Antibody side chains at the surface of a Burkholderia acyl carrier protein

The target is an acyl carrier protein from Burkholderia, one of a family of small proteins that ferry growing acyl chains between enzymes. The site is a largely helical, acidic surface with exposed hydrophobic side chains and adjoining loops.

Target sequence: MELSEAQATTEHRVKTIIREQLCISNPAIDNGASFQTDLGADSLDIVEMTMTLEDEFGFEIPDSKMLQLTTVQSVIDYCAANAGKVPA

Starting antibody Fv: VH: EVQLVQSGAEVKKPGASVKVSCKASGYVISNGLIHWVRQAPGQGLEWIGGISPRYGRTYYRRKFQGRVTMTADTSTSTVYMELSSLRSEDTAVYYCARLVKRERDDPELSSYWGQGTLVTVSS VL: DVQVTQSPSSLSASVGDRVTITCRSSQSLDDDGFHNIKSWYLHKPGKAPQLLIYDTSYVASGVPDRFSGSGSGTDFTLTISSLQPEDFATYYCLQFSKRSGTFGQGTKVEIK

Predicted complex (target, then binder):
């Protein structure tokens, strides 16, 4: 009925990528969770998530910026602000 | 159970190309990198590159840039590595691998490797 | 690409010995965990390699407690506290930098 029935949010898309990379069965991921200390991501997980996010949202994430994106919410915010932008 | 099954041994002439397949079973390969590593006779392990199968994004060691092409077909859970302009020093066992893989409900990590594919380059 | 030097290239040891293997990168890399990922693998003839240590010091699933890893900066080490008969193998470090990987040359651990 509604034109937004298949609507996906940035939060949903980001959390799907996180669950797949980290093999998390529970869909209730806390937005304040830290990837490494709360979700158990290692450095290779972070690199692989970064590549997947770049492909999903159509932009590049500098390595230095990814070091600053340490929580689920920080990634959601970054992706929402940059989705579909052409890299400089 | 996760398994990576590679295509069989190949014999090639110098200057030819070889394409090695790596089929995953026991899981879908749509996320994470599949890496390729080789070992020449009497030599150590050498990382060649990796591919993100879902998006086809590749990363190659500079030495192989221009000669290696990695591709993926997620519908068959298979990745491929093609090495061109073969030389005798490319004779090696070629492995595909998930170098680090998170286990469900286990905070520790492990790795999964294919059985290896011997590629022999001889005149 | 970063070069990684592994030492020693070989060693002879007895069951029960303490063994230490060292890798050194050709350049100092960040230890923030994003650009300088360090791991250790065991490799026996006719078998695929086996992960022992990931991210410098974490022991992989199913790996005995006698294996440990440490390091920072350019240097990282694998230690086997009491060598067992099944530990005679070749050991490799692996370092990822800028999404490119480099294995050390390997250390063959042989029965004395």
């Amino acid at each position: 009925m509604e034109l937004s029935e298949a609507q996906a949010t940035t939060e949903h898309r980001v959390k799907t990528i996180i669950r797949e990379q980290l093999c998390i069965s529970n869909p209730a991921i806390d937005n304040g969770a830290s990837f490494q200390t709360d979700l158990g991501a290692d450095s290779l997980d972070i690199v692989e998530m970064t590549m997947t996010l770049e492909d999903e949202f159509g932009f590049e994430i500098p390595d230095s910026k990814m070091l600053q994106l340490t929580t689920v919410q920080s990634v959601i915010d970054y992706c929402a602000a940059n989705a579909g932008k052409v890299p400089a | 159970e996760v398994q990576l099954v590679q295509s069989g041994a190949e014999v090639k002439k110098p200057g030819a190309s070889v394409k090695v397949s790596c089929k995953a079973s026991g899981y879908v390969i749509s996320n994470g990198l599949i890496h390729w590593v080789r070992q020449a006779p009497g030599q150590g392990l050498e990382w060649i590159g990796g591919i993100s199968p879902r998006y086809g994004r590749t990363y190659y060691r500079r030495k192989f840039q221009g000669r290696v092409t990695m591709t993926a077909d997620t519908s068959t859970s298979t990745v491929y590595m093609e090495l061109s302009s073969l030389r005798s020093e490319d004779t090696a066992v070629y492995y595909c691998a998930r170098l680090v893989k998170r286990e469900r409900d286990d905070p520790e990590l492990s790795s999964y490797w294919g059985q290896g594919t011997l590629v022999t380059v001889s005149s | 690409d970063v070069q990684v030097t592994q030492s020693p290239s070989s060693l002879s040891a007895s069951v029960g010995d303490r063994v230490t293997i060292t890798c050194r990168s050709s350049q100092s890399l960040d230890d923030d965990g994003f650009h300088n990922i360090k791991s250790w693998y065991l490799h026996k003839p006719g078998k695929a390699p086996q992960l022992l240590i990931y991210d410098t010091s974490y022991v992989a699933s199913g790996v005995p407690d006698r294996f440990s890893g440490s390091g920072s900066g350019t240097d990282f080490t694998l230690t086997i506290s009491s060598l067992q008969p099944e530990d005679f193998a070749t050991y490799y470090c692996l370092q990822f930098s800028k999404r490119s990987g480099t294995f050390g040359q390997g250390t063959k651990v042989e029965i004395k």

Every structure and outcome here is a prediction, with no affinity measurement to support it. Antibody residues are marked heavy or light and numbered sequentially along each chain, without a standard antibody scheme; unmarked residues belong to the target. Each mutant is made from, and compared with, the best design so far, called the baseline.

At the start, CDR-H1 and CDR-H2 meet Glu20 and the helix bearing Met51, Asp55 and Glu56. CDR-H3 reaches the regions around Cys23 and Asp42, while CDR-L1 covers Ser43, Leu44, Val47 and the stretch from Asp63 to Leu67.

1. Lysine in place of heavy Arg104 leaves predicted binding about the same. Both side chains hydrogen-bond from CDR-H3 to Ser25 in a target loop, so either long donor seems adequate. The baseline keeps arginine.

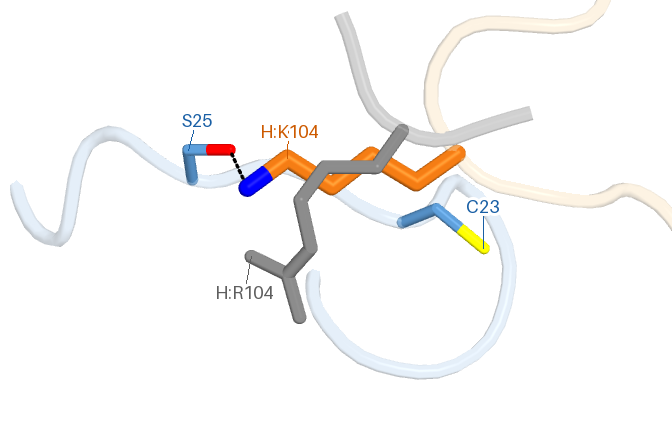
Lysine (new, orange) in place of heavy Arg104 (old, gray), with target Cys23 and Ser25 in blue. Dashes in these pictures mark polar contacts in a single prediction; the discussion ignores those that don't recur across predictions.

2. Tyrosine in place of heavy Arg102 is computed to be strongly unfavorable. This CDR-H3 arginine lies against Leu22 and Cys23, hydrogen-bonds to the Gly40 backbone and forms a salt bridge with Asp45. A stiff, neutral ring may fit poorly there, although the mutant cannot be placed reliably enough to tell. Arginine stays.

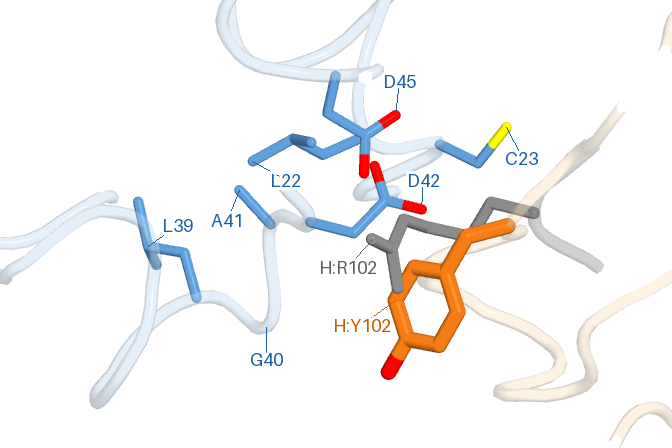
Tyrosine in place of heavy Arg102, overlaid on the baseline pose near target Leu22, Cys23, Gly40 and Asp45.

3. With asparagine in place of heavy Arg54, the model finds little difference. This CDR-H2 position gives up its salt bridge to Glu20, and heavy Asn31 stops packing against that residue. Light Arg99 gains a salt bridge with Glu54, which may offset the loss. The baseline is unchanged.

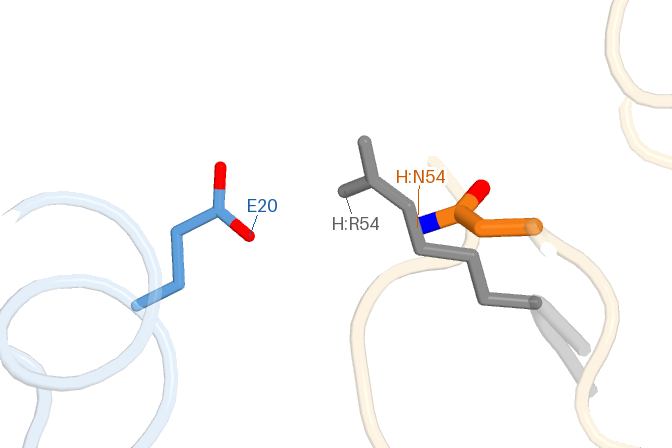
Asparagine in place of heavy Arg54, with target Glu20.

4. Arginine in place of heavy Asn31 is roughly neutral in silico. Either CDR-H1 residue rests against Glu20 and hydrogen-bonds to its backbone. Elsewhere, heavy Arg102 pairs with Asp42, and light Lys98 reaches Asp63 and the Ile61 backbone. These added contacts bring no evident benefit, and the swap is set aside.

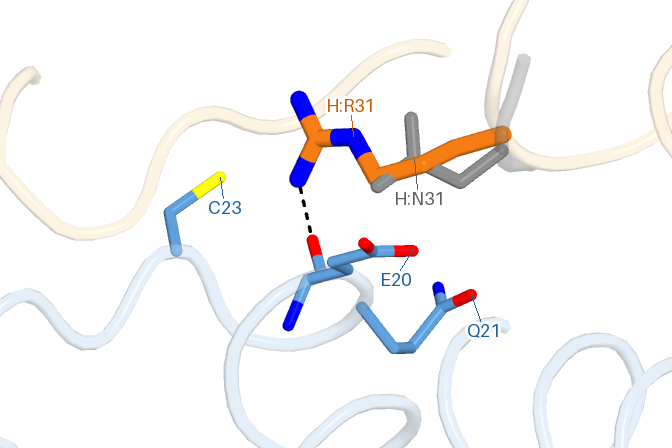
Arginine in place of heavy Asn31, with target Glu20, Gln21 and Cys23.

5. Threonine in place of heavy Arg98 is predicted to impair binding. The arginine only grazes Glu48, and the mutant's pose is uncertain, so contacts do not explain the result. Sitting at the base of CDR-H3, arginine may support the loop's shape. It is retained.

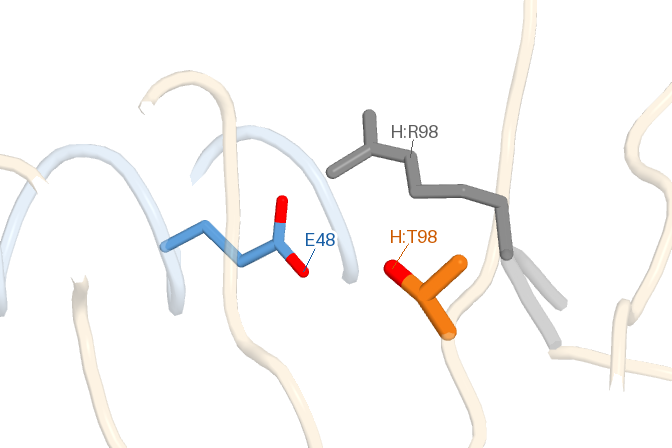
Threonine in place of heavy Arg98, with target Glu48.

6. Histidine in place of heavy Leu33 outperforms the baseline in silico. In CDR-H1, leucine touches Met51, whereas histidine lies against both Met51 and Glu48. A compact polar ring plausibly suits this border between hydrophobic and acidic surface. Light Lys98 also gains a salt bridge with Asp63, and light Arg99 contacts Met51 and pairs with Glu54. This mutant becomes the baseline.

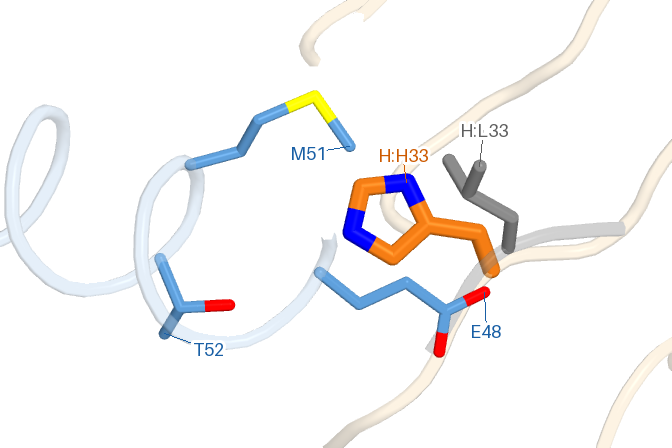
Histidine in place of heavy Leu33, with target Glu48, Met51 and Thr52.

7. Methionine in place of light Ile37 makes no appreciable difference by the score. Both hydrophobic side chains cover Ser43 and Leu44 from CDR-L1. Methionine lets go of Val47, but light Phe96 picks it up, perhaps evening the balance. Isoleucine stays.

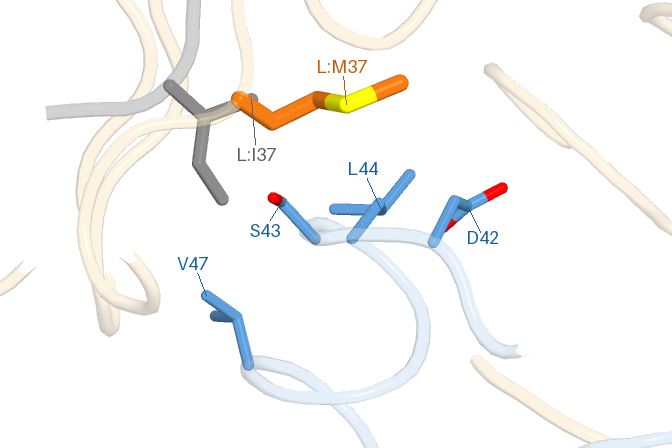
Methionine in place of light Ile37, with target Ser43, Leu44 and Val47.

8. Arginine in place of heavy Tyr55 makes the antibody less likely to bind, by the model. The CDR-H2 tyrosine lies across Thr52, Asp55 and Glu56 and hydrogen-bonds to Glu56. Arginine touches both acids and bonds to their backbones, but loses Thr52 and approaches the positive Arg13. Even an acidic surface can hold a repelling charge. The swap is dropped.

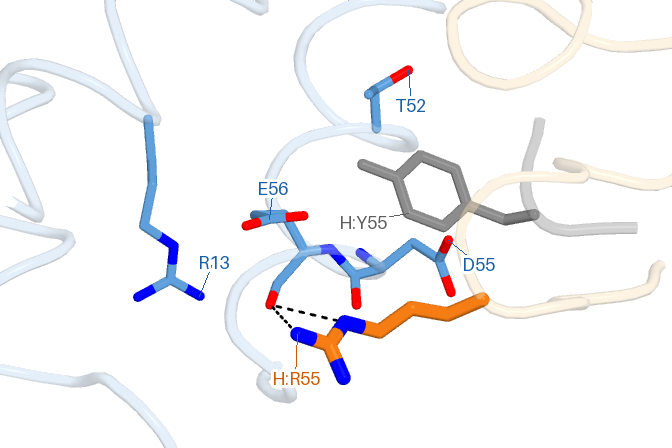
Arginine in place of heavy Tyr55, with target Arg13, Thr52, Asp55 and Glu56.

9. Lysine in place of heavy Tyr55 underperforms in silico. It forms a salt bridge with Glu56, but the ring's packing along the helix disappears, and heavy Arg102 loses contact with Cys23. An exposed charge pair apparently does not repay the lost surface, so tyrosine remains.

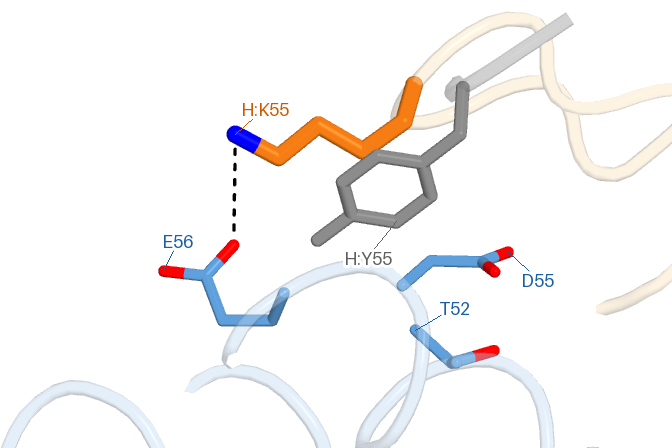
Lysine in place of heavy Tyr55, with target Thr52, Asp55 and Glu56.

10. Isoleucine in place of heavy Arg102 is far inferior by the score. A branched hydrocarbon cannot reproduce arginine's bonds to Gly40 and Asp45, and it may crowd this polar spot. With no dependable pose for the mutant, that remains an inference. The baseline stands.

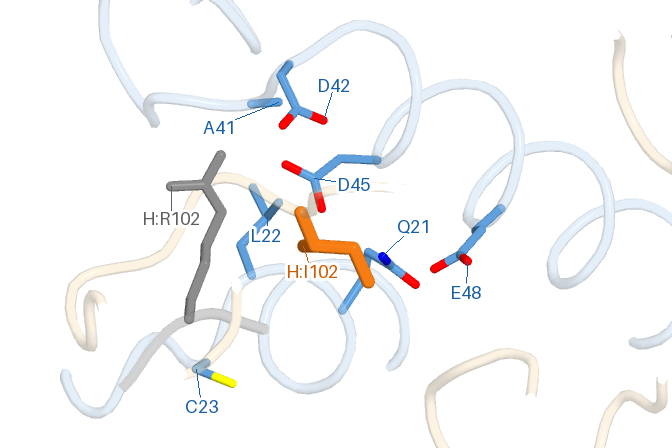
Isoleucine in place of heavy Arg102, overlaid on the baseline pose near target Leu22, Cys23, Asp42 and Asp45.

11. Histidine in place of heavy Leu109 is predicted to improve binding. This CDR-H3 position keeps its packing against Asp42 and adds a hydrogen bond to Asp45, although light Lys98 loses its salt bridge with Asp63. Beside these carboxylates, a ring that donates a hydrogen bond is probably a better neighbor than a hydrocarbon. The swap joins heavy His33 in the baseline.

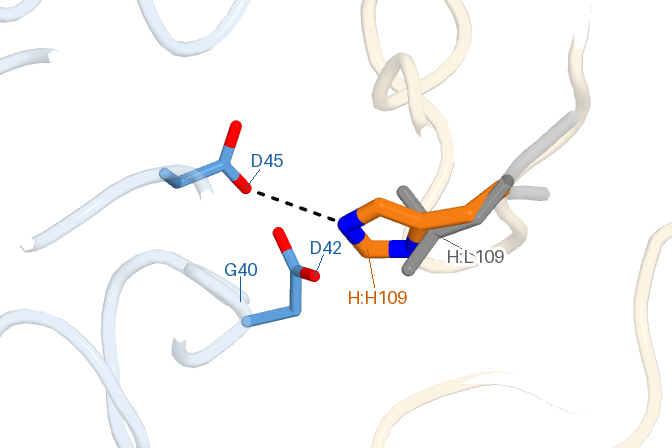
Histidine in place of heavy Leu109, with target Gly40, Asp42 and Asp45.

12. Isoleucine in place of heavy Tyr55 is computed to be unfavorable. It touches only Asp55, giving up Thr52 and Glu56, while heavy Lys101 gains a hydrogen bond to the Gln21 backbone. Hydrophobicity alone seems a poor substitute for tyrosine's broad ring and hydroxyl, and tyrosine is kept.

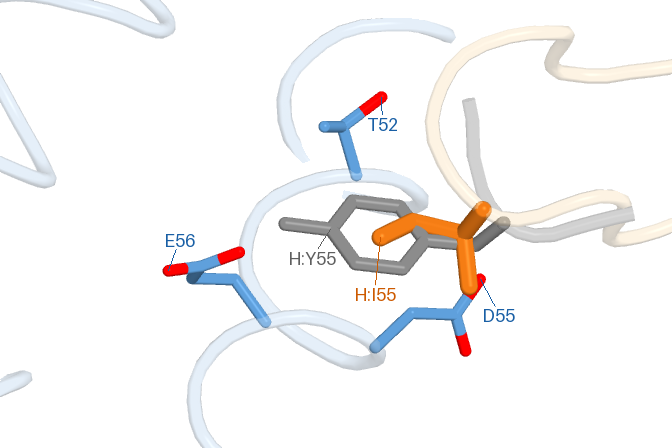
Isoleucine in place of heavy Tyr55, with target Thr52, Asp55 and Glu56.

13. Leucine in place of heavy His33, restoring the starting residue, greatly underperforms in silico. Leucine contacts both Glu48 and Met51 here, but the hydrogen bond from this position's backbone to Glu48 is gone. Histidine may help indirectly, by holding that backbone in position. New contacts of heavy Lys101 with Cys23 and light Phe34 with Val47 do not compensate, and histidine stays.

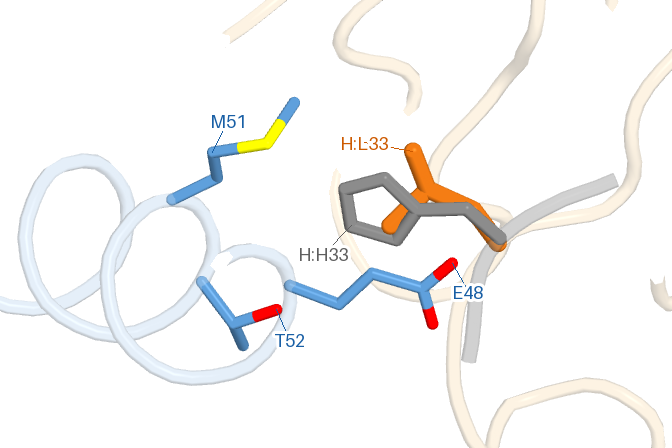
Leucine in place of heavy His33, with target Glu48, Met51 and Thr52.

14. With tryptophan in place of heavy Arg102, the antibody is much less likely to bind, by the model. In the current baseline, arginine rests on Leu22 and hydrogen-bonds to the backbones of Leu22, Leu39 and Gly40, without its earlier Asp45 salt bridge. The mutant has no trustworthy pose, but a large rigid ring may be hard to accommodate. It is not carried forward.

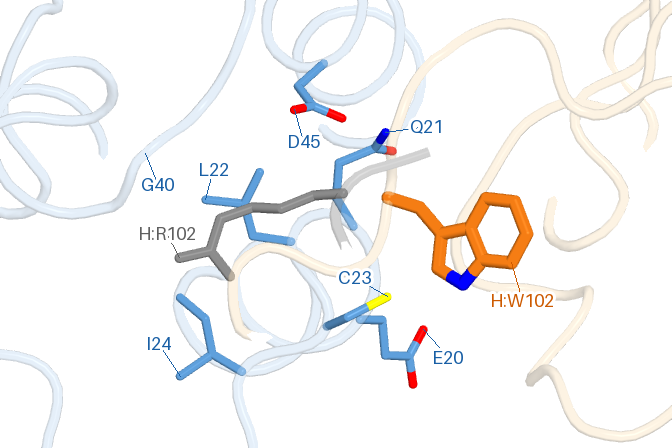
Tryptophan in place of heavy Arg102, overlaid on the baseline pose near target Leu22, Cys23, Gly40 and Asp45.

15. Alanine in place of heavy Arg102 is computed to be favorable. It gives up arginine's hydrogen bonds and only brushes Cys23, so its own contacts do not explain the gain. In this mutant, neighboring heavy Lys101 engages Leu22 and Gly40, suggesting that a small residue lets the loop settle differently. Tyrosine, isoleucine and tryptophan may impose bulk that alanine lacks and flexible arginine can bend aside. Alanine enters the baseline.

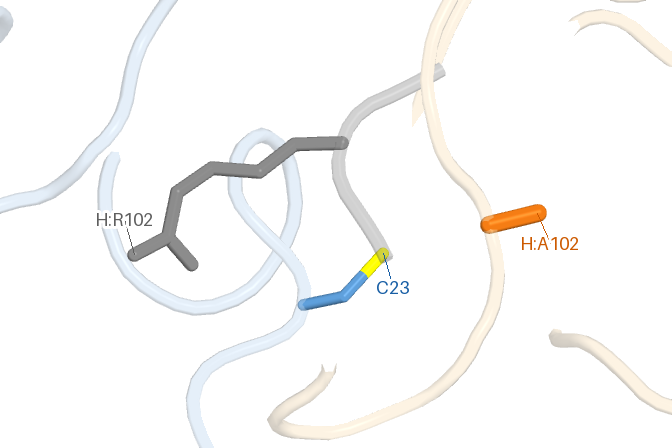
Alanine in place of heavy Arg102, with target Cys23 and the earlier binder overlaid on the mutant's pose.

16. Tyrosine in place of heavy Lys101 is predicted to impair binding severely. The CDR-H3 lysine lies along Leu22 and hydrogen-bonds to the Gly40 backbone, whereas tyrosine finds no consistent partner. The pose shifts, heavy His33 loses its backbone bond to Glu48, and heavy Arg57 loses its hold on Met51. Lysine thus appears to help seat the wider interface, and it is retained.

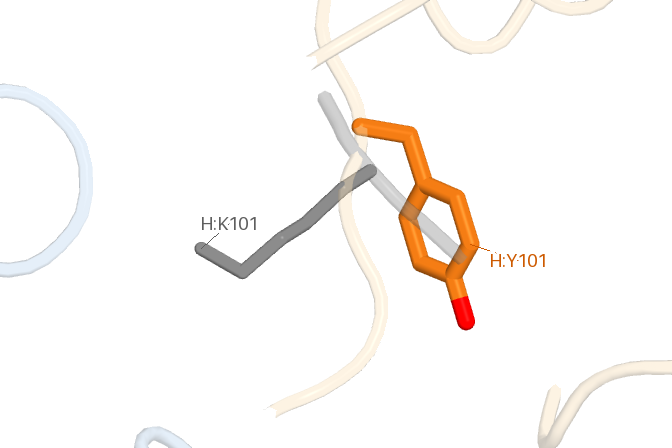
Tyrosine in place of heavy Lys101, with the earlier binder overlaid on the mutant's pose.

17. Lysine in place of heavy His33 is far inferior by the score. Histidine fits against Glu48 and Met51 while its backbone bonds to Glu48; the mutant's placement is too uncertain to compare. Although lysine could in principle pair with the glutamate, ring shape seems to matter more here than positive charge. The baseline keeps histidine.

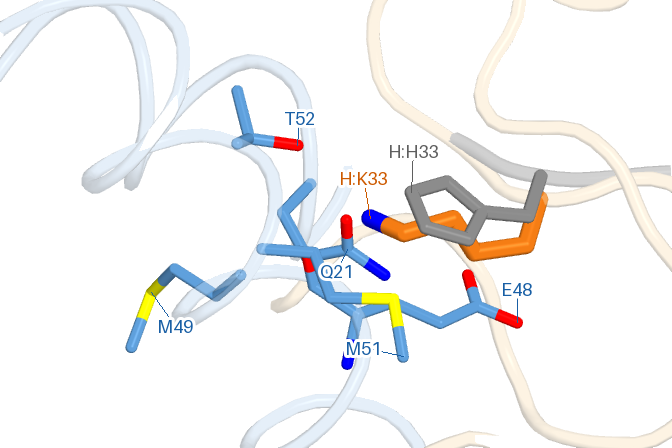
Lysine in place of heavy His33, overlaid on the baseline pose near target Glu48, Met51 and Thr52.

The best design of the series is mutant 15, with histidine in place of heavy Leu33, alanine in place of heavy Arg102 and histidine in place of heavy Leu109. It far outperforms the start in silico, and its interface is predicted with confidence.

Final sequence: VH: EVQLVQSGAEVKKPGASVKVSCKASGYVISNGHIHWVRQAPGQGLEWIGGISPRYGRTYYRRKFQGRVTMTADTSTSTVYMELSSLRSEDTAVYYCARLVKAERDDPEHSSYWGQGTLVTVSS VL: DVQVTQSPSSLSASVGDRVTITCRSSQSLDDDGFHNIKSWYLHKPGKAPQLLIYDTSYVASGVPDRFSGSGSGTDFTLTISSLQPEDFATYYCLQFSKRSGTFGQGTKVEIK

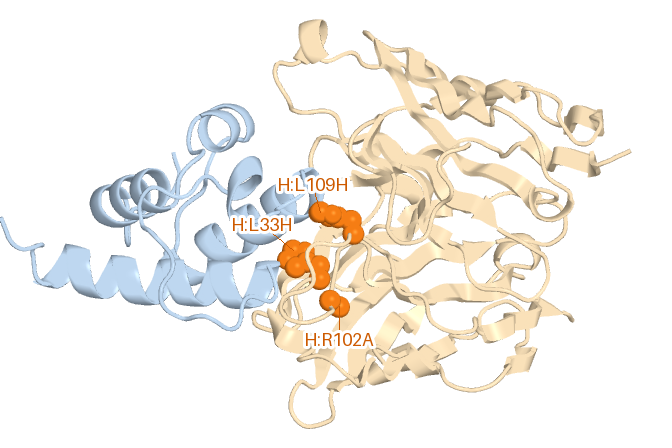
The final complex, with the target pale blue, the binder pale orange and the side chains that differ from the start as orange spheres.

The predictions favor compact polar rings beside this target's acids: histidine at heavy 33, against Glu48 and Met51, and at heavy 109, which in the final complex rests on Asp42 and bonds to the Gly40 backbone. They favor tyrosine at heavy 55, spanning Thr52, Asp55 and Glu56. In CDR-H3 they prefer lysine at heavy 101 to reach Leu22 and Gly40, a small residue at heavy 102, and arginine at heavy 98.

Around these positions, the modelled interface covers Leu44 with heavy Leu99 and Val100 and light Ile37 and Phe96, while heavy Arg57 and light Arg99 lie against Met51 and pair with nearby acids. Heavy 31, 54 and 104 and light 37 each tolerate the alternative tried.

The predictions disfavor aromatic or branched bulk at heavy 102, tyrosine at heavy 101, and aliphatic replacements for the rings at heavy 33 and 55. They also disfavor trading either of those rings for a long, positive side chain, however acidic the surface looks.